Antibody Fv variants against a Morganellaceae helix-turn-helix protein

The target is a helix-turn-helix domain-containing protein from Morganellaceae.

Target sequence, possibly a single domain: MNIGRALDICLERRRMSKSELARLSTLSKSYLTRLTNNERVPNLETLEKICHALNVPLSIFIFLSSDNSEIENISQSLKDKMDGILQELLEEDDEIQLPK

Starting Fv, numbered sequentially along each chain: VH: EVQLVESGGGLVQPGGSLRLSCAASGFTLSFYLMHWVRQAPGKGLEWVASIMAFNSSTSYADSVKGRFTISADTSKNTAYLQMNSLRAEDTAVYYCARDAADYYKDDDDDDYILYWGQGTLVTVSS VL: DIQMTQSPSSLSASVGDRVTITCRASQSIDDELAWYQQKPGKAPKLLIYSATSLQSGVPSRFSGSRSGTDFTLTISSLQPEDFATYYCQQRYGKIRTFGQGTKVEIK

Computed backbone of the complex, before any changes:
Amino acid sequence: MNIGRALDICLERRRMSKSELARLSTLSKSYLTRLTNNERVPNLETLEKICHALNVPLSIFIFLSSDNSEIENISQSLKDKMDGILQELLEEDDEIQLPK
Amino acid sequence: EVQLVESGGGLVQPGGSLRLSCAASGFTLSFYLMHWVRQAPGKGLEWVASIMAFNSSTSYADSVKGRFTISADTSKNTAYLQMNSLRAEDTAVYYCARDAADYYKDDDDDDYILYWGQGTLVTVSS
Amino acid sequence: DIQMTQSPSSLSASVGDRVTITCRASQSIDDELAWYQQKPGKAPKLLIYSATSLQSGVPSRFSGSRSGTDFTLTISSLQPEDFATYYCQQRYGKIRTFGQGTKVEIK
Repeated sequence: MNIGRALDICLERRRMSKSELARLSTLSKSYLTRLTNNERVPNLETLEKICHALNVPLSIFIFLSSDNSEIENISQSLKDKMDGILQELLEEDDEIQLPK
Repeated sequence: EVQLVESGGGLVQPGGSLRLSCAASGFTLSFYLMHWVRQAPGKGLEWVASIMAFNSSTSYADSVKGRFTISADTSKNTAYLQMNSLRAEDTAVYYCARDAADYYKDDDDDDYILYWGQGTLVTVSS
Repeated sequence: DIQMTQSPSSLSASVGDRVTITCRASQSIDDELAWYQQKPGKAPKLLIYSATSLQSGVPSRFSGSRSGTDFTLTISSLQPEDFATYYCQQRYGKIRTFGQGTKVEIK
């Protein structure tokens, strides 16, 4: 499971800084840096805070964190379709307001 | 009490191999980011590799990538550094080290290397 | 890779002097920097973490500061036991990087 990859993807898609995610999730910027480096593993409650702050469903975040070895045997065409679907789902969230 | 004891250092010829061990006590090794840091005689500190055994996450300095492998055996509470294709410039004291906080901590903390072993000398010479 | 340029490489100072050591990061590393002290024949000892925070048990004459990518270790009044080599280290990336070290010699 690659939490750092999932975080990097979500932050890029949301054009959100680690500082902003830290504020919205009530986590430290240092902790988030450790997560992006795969040096920490969040518990479920913390992961839910992160996903809520990113406005990304937990299931999508977990899929983005899946190891390539878990999916390496499926065709490149299917991988491309899955990536396209994920891209659309993340883009469709632009109307959701972040909590205060 | 947290303790780290390195072993496996010694004299080896260029192109040879050694495996260093870091026996940990006083904590569960798989819960912490573990490091190897080396220091050539009379020189500065050089980070070599890190492992988070819980998720098998590893990282390496460019100077050792492809030649060295960091690993852990959680049943023995021991970290390892497998060193292959050794060169004269790998001659150093090798320290095993641990970060201050474990991987479950989810708030602001002081996650820097706090605990160091005594070091083990590796000499690469013909 | 994130490189740490530490200066000076060595210095000599008298007991009671104010000593300043600097590190510059090649890119932004936020506050993800530590300062270590190493005495001959011993493993390094953590002094400052998160750029400015004093580690427990470290005398208050040590302090750290940050301005952008420039980081400073200050010893406000040098003591005989402060003869050592000092290193900065970044941990912002997966690859850790130490500065080259600064050897502090007491006159």

Every structure and outcome here is a computational prediction, and none is a laboratory measurement.

Round 1. Heavy-chain Asp108→Pro/Asp109→Ala alters CDR-H3, where Asp108 hydrogen-bonds to target Ser28 and Asp109 has no stable contact. The takeaway is that predicted binding improves, and this variant becomes the parent sequence. Neither new residue holds a steady contact. Heavy-chain Met52 settles against target Asn38, Arg40 and Val41, while heavy-chain Asn55 and Tyr103 lose hydrogen bonds. The contacts do not clearly explain the gain; a stiffer, less acidic loop may contribute.

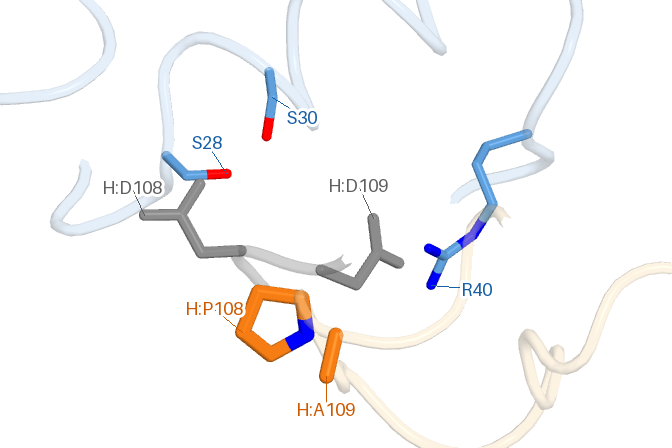
Heavy-chain Asp108→Pro/Asp109→Ala with target Ser28, Ser30 and Arg40, showing old side chains in gray, new ones in orange and target residues in blue. Here and below, any dashes link polar atoms that lie close in one sampled model; the text counts only contacts that most of the models share.

Round 2. Heavy-chain Met52→Asp/Tyr103→Leu replaces a CDR-H2 methionine lying along target Asn38 to Val41 and a CDR-H3 tyrosine resting on Val41. The pair seems to hurt modelled binding, so the parent sequence stays. The pose shifts, Asp52 only grazes Asn38, and Leu103 makes a main-chain hydrogen bond with Val41. A short, charged side chain probably cannot cover this target loop as methionine does, though the two swaps are not separated.

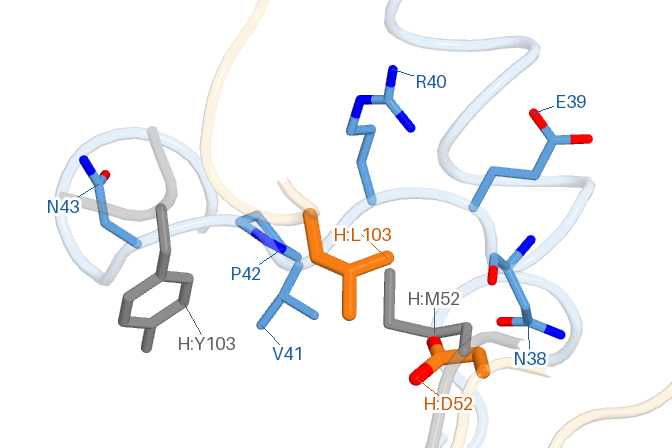
Heavy-chain Met52→Asp/Tyr103→Leu with target Asn38 through Asn43.

Round 3. In heavy-chain Asp106→Glu/Asp111→Trp, both in CDR-H3, the first aspartate skims target Leu27 and Tyr31, and the second forms salt bridges with target Arg34 and Arg40. The expectation is weaker binding, and the variant is dropped. Glu106 hydrogen-bonds to target Tyr31 and Thr46, while Trp111 spreads over Ser30, Tyr31 and both arginines. The added contact apparently does not repay the loss of a negative charge between the arginines.

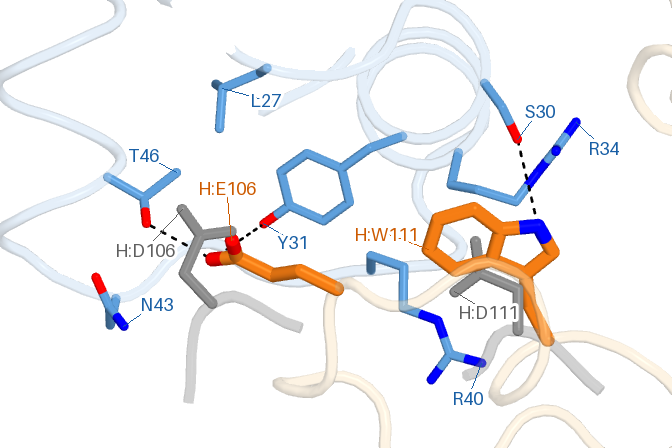
Heavy-chain Asp106→Glu/Asp111→Trp with target Tyr31, Arg34, Arg40, Thr46 and nearby residues.

Round 4. Heavy-chain Leu33→Arg/Phe54→Met changes a CDR-H1 leucine that lies against target Glu39 and a CDR-H2 phenylalanine that contacts target Met1 and Val41. Predicted binding deteriorates sharply, and the parent sequence stands. The variant cannot be placed reliably on the target, so its contacts are unknown. Arginine near a glutamate looks attractive, but it may be poorly accommodated here, or the phenylalanine ring may be needed.

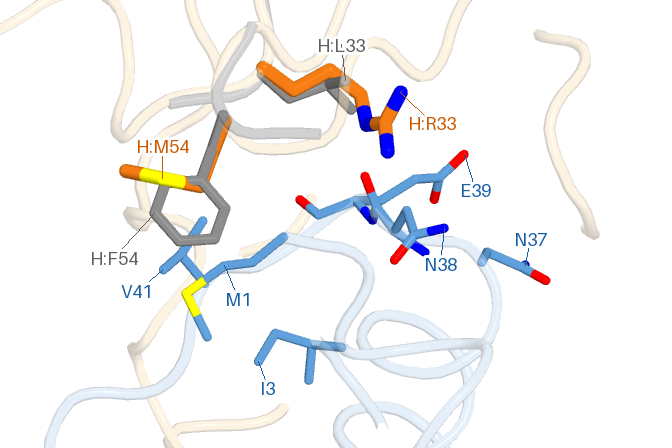
Heavy-chain Leu33→Arg/Phe54→Met laid onto the earlier design's pose, with target Met1, Glu39, Val41 and nearby residues.

Round 5. Heavy-chain Lys105→Ser/Asp110→Gly edits CDR-H3, where Lys105 brushes target Arg40 and Asp110 has no lasting contact. These swaps seem to help modelled binding and are carried forward. Both new residues hydrogen-bond to Arg40 through their backbones. Heavy-chain Asn55, Ser57 and Tyr103 gain hydrogen bonds to the target backbone at Asn38, Asn37 and Val41, respectively, as heavy-chain Met52 loses contacts. Small residues plausibly let the loop close around Arg40, and removing lysine may also relieve repulsion.

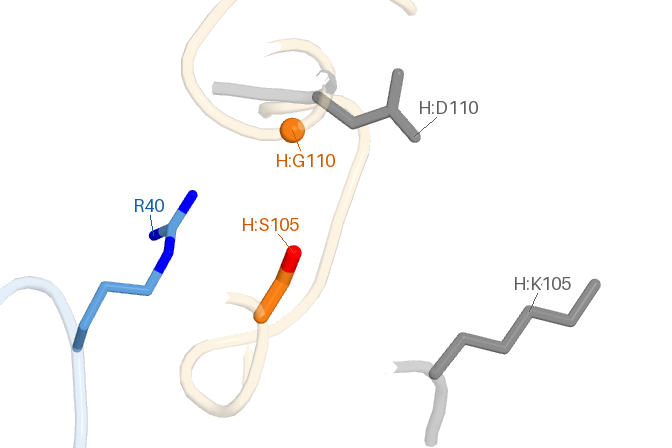
Heavy-chain Lys105→Ser/Asp110→Gly with target Arg40, the old binder laid onto the new pose.

Round 6. Light-chain Arg91→His/Lys94→Phe alters CDR-L3. Arg91 forms a salt bridge with target Glu39 while lying against the like-charged Arg34, and Lys94 rests on target Asn37. The variant is expected to weaken binding and is set aside. In a shifted pose, the His91 backbone bonds to Arg34 and Phe94 stays on Asn37, but the Glu39 bridge and the bond from heavy-chain Gly110 to target Arg40 are gone. That bridge may be worth more than relief from the neighbouring positive charge.

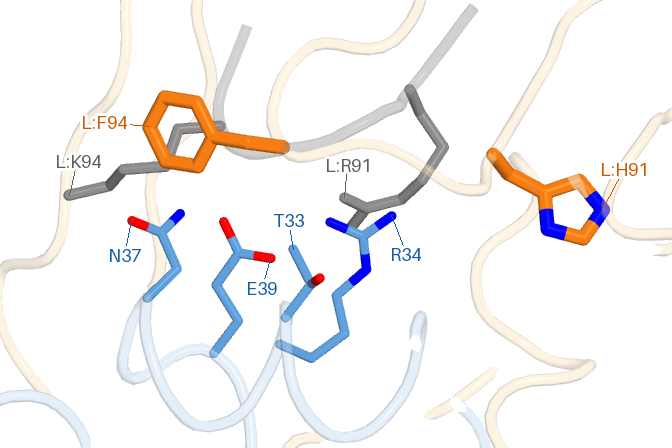
Light-chain Arg91→His/Lys94→Phe with target Thr33, Arg34, Asn37 and Glu39.

Round 7. Heavy-chain Asp99→Tyr accompanies light-chain Arg91→His/Tyr92→Glu. Asp99, in CDR-H3, lightly touches target Arg40; in CDR-L3, Arg91 pairs with target Glu39 and Tyr92 grazes target Lys29. The result is a large fall in predicted binding, with no change of parent. Tyr99 and the His91 backbone hydrogen-bond to target Arg34, while Glu92 makes only glancing contacts. The pose moves again, and light-chain Glu32 loses its salt bridge to Arg34. Disrupted charge pairing is a likely cause, though no single swap can be blamed.

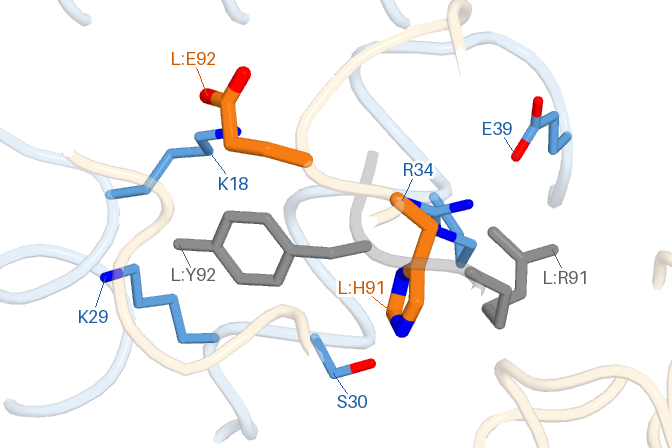
Light-chain Arg91→His/Tyr92→Glu with target Lys18, Lys29, Ser30, Arg34 and Glu39.

Round 8. Heavy-chain Asp102→Glu/Tyr103→Phe modifies CDR-H3, where Asp102 skims target Arg40 and Tyr103 holds target Val41 through packing and a main-chain hydrogen bond. The pair seems to make little difference to modelled binding, and the parent sequence is kept. Each new residue reproduces the contacts of the old one. This suggests that the tyrosine hydroxyl is dispensable and that the length of the acid at 102 matters little.

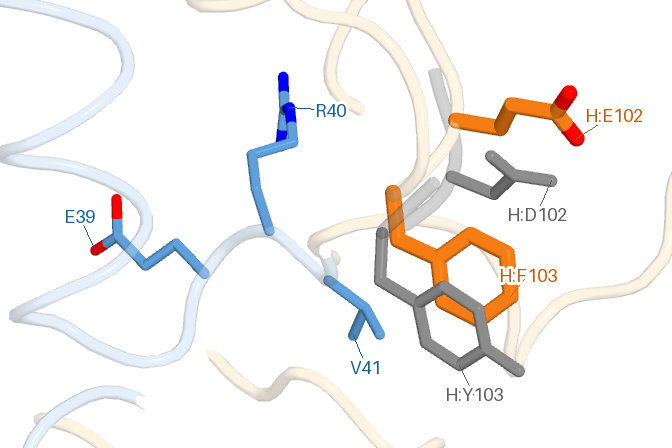
Heavy-chain Asp102→Glu/Tyr103→Phe with target Glu39, Arg40 and Val41.

Round 9. Heavy-chain Ser57→Met/Ser105→Trp replaces a CDR-H2 serine bonded to the backbone of target Asn37 and a CDR-H3 serine whose own backbone bonds to target Arg40. Binding is expected to be much weaker, and neither swap is retained. Met57 lies against target Asn38 and Glu39, Trp105 only brushes target Tyr31 and Arg40, and both hydrogen bonds vanish. Bulk at 105 may keep the main chain away from Arg40, while methionine lacks serine's hydroxyl.

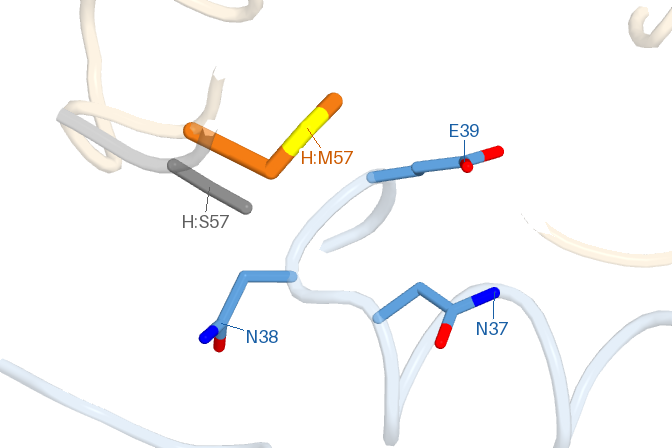
Heavy-chain Ser57→Met with target Asn37, Asn38 and Glu39.

Round 10. Heavy-chain Gly110→Glu is paired with light-chain Glu32→Gln. The glycine backbone bonds to target Arg40, and the CDR-L1 glutamate forms a salt bridge with target Arg34. Predicted binding declines, leaving the parent sequence in place. Glu110 keeps the backbone bond, while Gln32 contacts target Ser30 and holds Arg34 with a neutral hydrogen bond. The lost charge pairing may be responsible, as may a side chain where the loop prefers glycine's freedom.

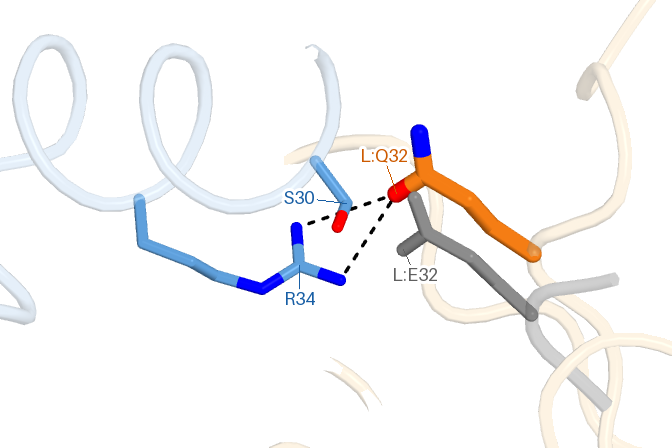
Light-chain Glu32→Gln with target Ser30 and Arg34.

Round 11. Heavy-chain Tyr104→Glu/Pro108→Asp/Gly110→Leu changes CDR-H3. Tyr104 grazes target Arg40, Val41 and Asn43, Pro108 has no steady partner, and Gly110 bonds to Arg40. The combination seems to hurt modelled binding and is discarded. The Glu104 backbone bonds to Asn43 and Asp108 bonds to target Ser28, but Leu110 merely skims Arg40. The hydrogen bonds from heavy-chain Asn55, Ser57 and Tyr103 to the target backbone also disappear, suggesting that the altered loop seats less well.

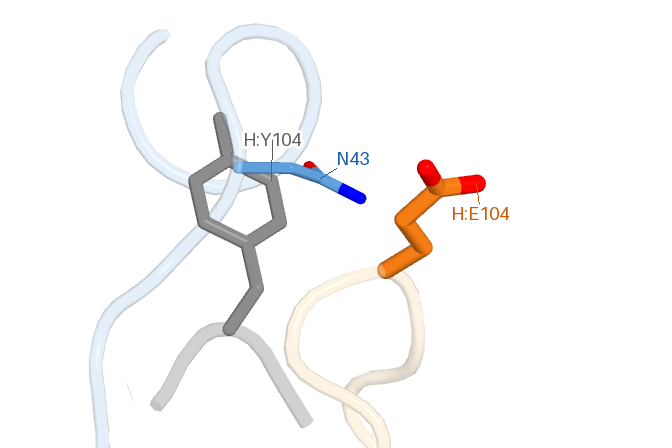
Heavy-chain Tyr104→Glu with target Asn43, the old binder laid onto the new pose.

Round 12. Heavy-chain Asp99→Asn joins light-chain Glu32→Asp/Gly93→Ser. Asp99 brushes target Arg40, Glu32 pairs with target Arg34, and Gly93 in CDR-L3 sits loosely by target Thr33, Arg34, Asn37 and Glu39. The forecast is weaker binding, so the parent sequence continues. Asp32 keeps the salt bridge and bonds to target Ser30, Ser93 only grazes Asn37, and Asn99 has no stable contact. Heavy-chain Asp106 and Gly110 release target Tyr31 and Arg40, so even these conservative swaps may unsettle CDR-H3.

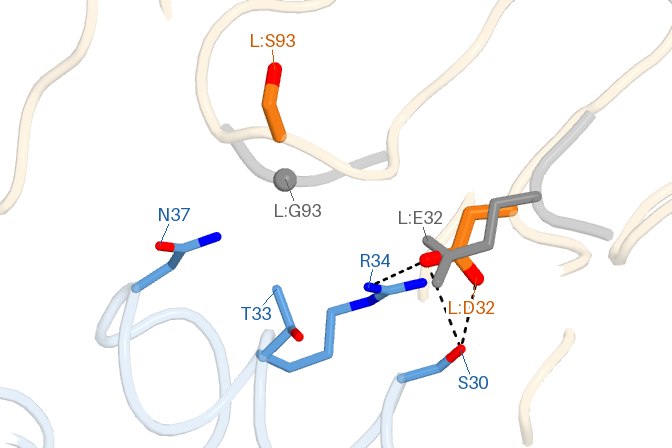
Light-chain Glu32→Asp/Gly93→Ser with target Ser30, Thr33, Arg34 and Asn37.

Round 13. Heavy-chain Phe54→Leu/Asp99→Gly removes a ring resting on target Val41 and an acid in light contact with target Arg40. Predicted binding deteriorates greatly, and the variant is dropped. No dependable pose emerges, so contacts cannot explain the result. Round 4 also replaces Phe54 and also loses the pose, while every swap of Asp99 so far belongs to a poorer variant. Either residue could be supporting the binding loops.

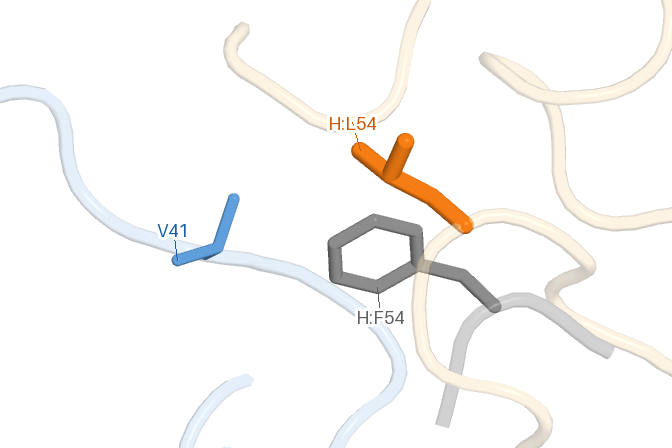
Heavy-chain Phe54→Leu with target Val41.

Round 14. Heavy-chain Leu33→Tyr/Asn55→Leu/Tyr103→Ile spans the heavy-chain CDRs. Leu33 lies against target Glu39, Asn55 bonds to the backbone of target Asn38, and Tyr103 holds target Val41. The set seems to help modelled binding and becomes the parent sequence. Tyr33 stays on Glu39, Ile103 preserves the packing and main-chain bond at Val41, and Leu55 only skims Asn38 and Val41. Heavy-chain Phe54 and Ser57 lose contacts, so the gain is not obvious from the contact pattern. Tyrosine and isoleucine may fit this target loop more closely.

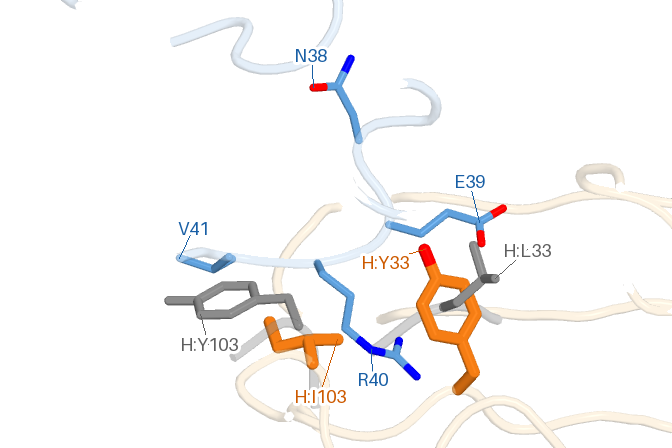
Heavy-chain Leu33→Tyr/Tyr103→Ile with target Asn38, Glu39, Arg40 and Val41.

Round 15. Heavy-chain Tyr33→Leu/Ile103→Tyr/Pro108→Asp restores starting residues. Tyr33 contacts target Glu39, Ile103 holds target Val41, and Pro108 brushes target Ser28 and Ser30. The reversal is expected to weaken binding and is not adopted. Leu33 and Tyr103 keep the same partners, Asp108 hydrogen-bonds to both serines, and heavy-chain Leu55 settles against target Asn38 to Arg40. As in rounds 1 and 11, the design with Asp108 fares less well despite its hydrogen bonding, hinting that proline's effect on loop shape matters more.

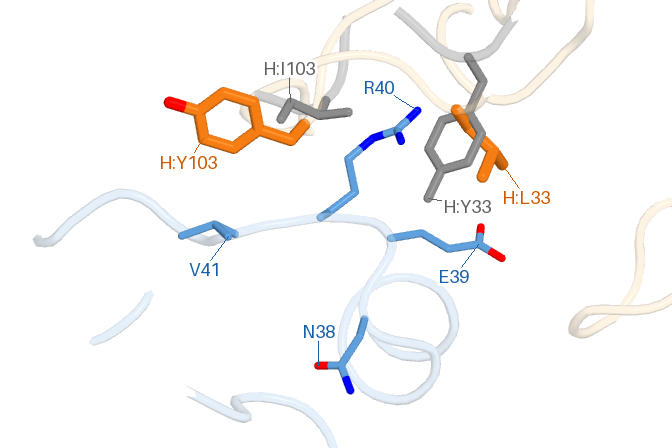
Heavy-chain Tyr33→Leu/Ile103→Tyr with target Asn38, Glu39, Arg40 and Val41.

Round 16. Heavy-chain Gly110→Asn is combined with light-chain Glu32→Asp. Gly110 bonds to target Arg40, while Glu32 lies against target Ser30 and pairs with target Arg34. The takeaway is a steep drop in predicted binding, and the parent sequence holds. Asp32 retains the salt bridge and bonds to Ser30, but Asn110 loses the backbone bond to Arg40. A side chain at 110 may strain the loop, although the shorter acid at 32 could also contribute.

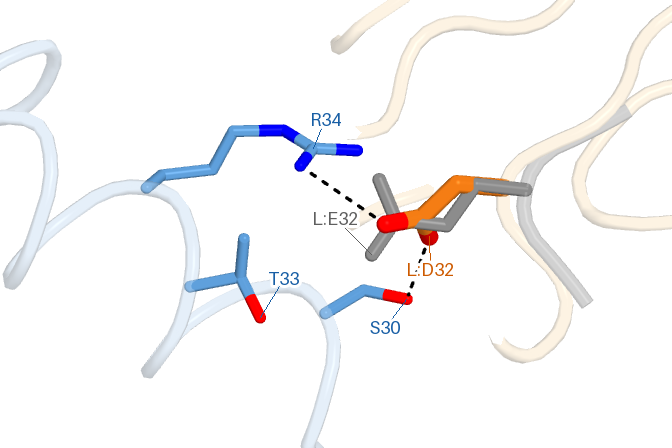
Light-chain Glu32→Asp with target Ser30, Thr33 and Arg34.

Round 17. Heavy-chain Ile103→Tyr/Gly110→Asp reverts the residue holding target Val41 and the glycine bonded to target Arg40. The pair seems to hurt modelled binding severely and is discarded. Tyr103 and Asp110 both preserve those interactions, so the contacts do not account for the loss. Glutamate, leucine, asparagine and aspartate at 110 all appear in poorer variants, which suggests a backbone conformation best suited to glycine, though none is tested alone.

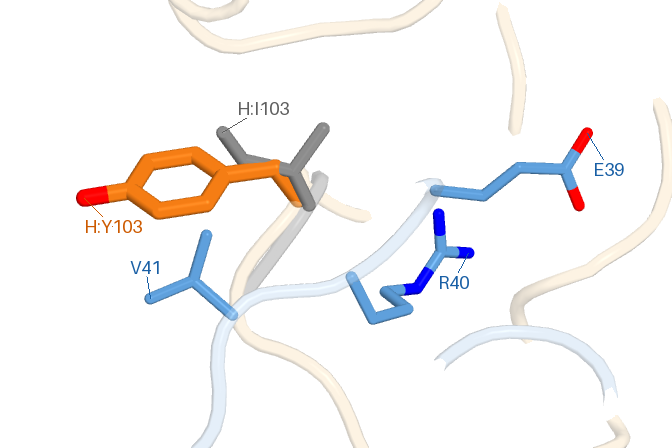
Heavy-chain Ile103→Tyr with target Glu39, Arg40 and Val41.

Round 18. Heavy-chain Ser105→Ile is paired with light-chain Asp30→Ser. The Ser105 backbone bonds to target Arg40, and Asp30 in CDR-L1 forms a salt bridge with target Lys29. Binding is expected to weaken greatly, and the parent sequence is unchanged. Ile105 only grazes target Tyr31 and Arg40, and the new light-chain serine has no steady contact. Like lysine and tryptophan, isoleucine at 105 may be too large for the backbone to engage Arg40 well, and the lost salt bridge probably adds to the cost.

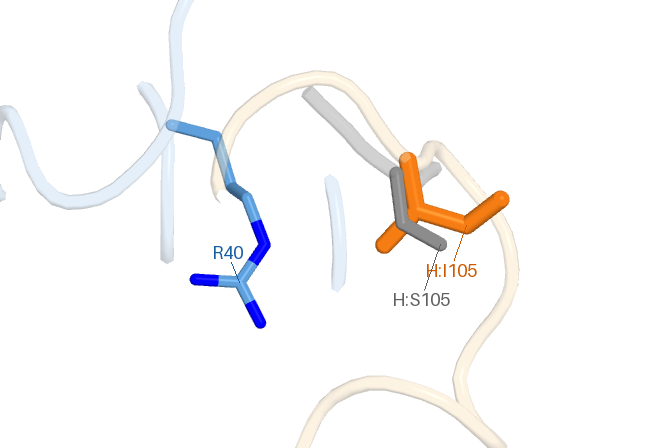
Heavy-chain Ser105→Ile with target Arg40.

The best design overall comes from round 14, with a confidently modelled interface and far better predicted binding than the start. It carries heavy-chain Leu33→Tyr/Asn55→Leu/Tyr103→Ile/Lys105→Ser/Asp108→Pro/Asp109→Ala/Asp110→Gly and the original light chain.

Final sequence: VH: EVQLVESGGGLVQPGGSLRLSCAASGFTLSFYYMHWVRQAPGKGLEWVASIMAFLSSTSYADSVKGRFTISADTSKNTAYLQMNSLRAEDTAVYYCARDAADIYSDDPAGDYILYWGQGTLVTVSS VL: DIQMTQSPSSLSASVGDRVTITCRASQSIDDELAWYQQKPGKAPKLLIYSATSLQSGVPSRFSGSRSGTDFTLTISSLQPEDFATYYCQQRYGKIRTFGQGTKVEIK

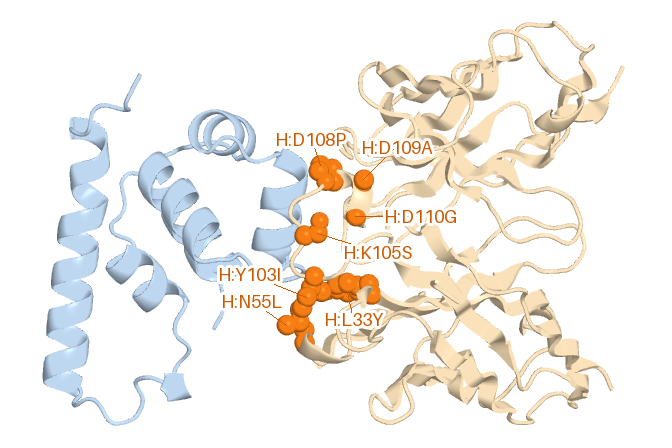
The whole final complex, with the target in pale blue, the binder in pale orange and side chains that differ from the start as orange spheres.

Against this target, the predictions favor charge pairing along the helix bearing Lys29 and Arg34, together with a close fit to the loop from Glu39 to Val41. Acids suit heavy-chain 111, between target Arg34 and Arg40, and light-chain 30, facing target Lys29. Light-chain 32 does best as glutamate, paired with Arg34, and light-chain 91 as arginine, paired with target Glu39.

In the heavy chain, the predictions favor small residues whose backbones can reach target Arg40, namely Ser105 and Gly110, with Pro108 and Ala109 between them. Position 103 suits a hydrophobic residue such as isoleucine, which rests on target Val41 and bonds to its main chain. Tyr104 also contacts Val41, Tyr33 covers target Glu39, and Asp106 lies against target Tyr31.

The changes to avoid, by these predictions, are bulk at heavy-chain 105, any side chain at 110, loss of the salt bridges, and replacement of heavy-chain Met52, Phe54 or Asp99. Added contacts alone are a poor guide, and because swaps are always tested in groups, each single-position preference remains an inference.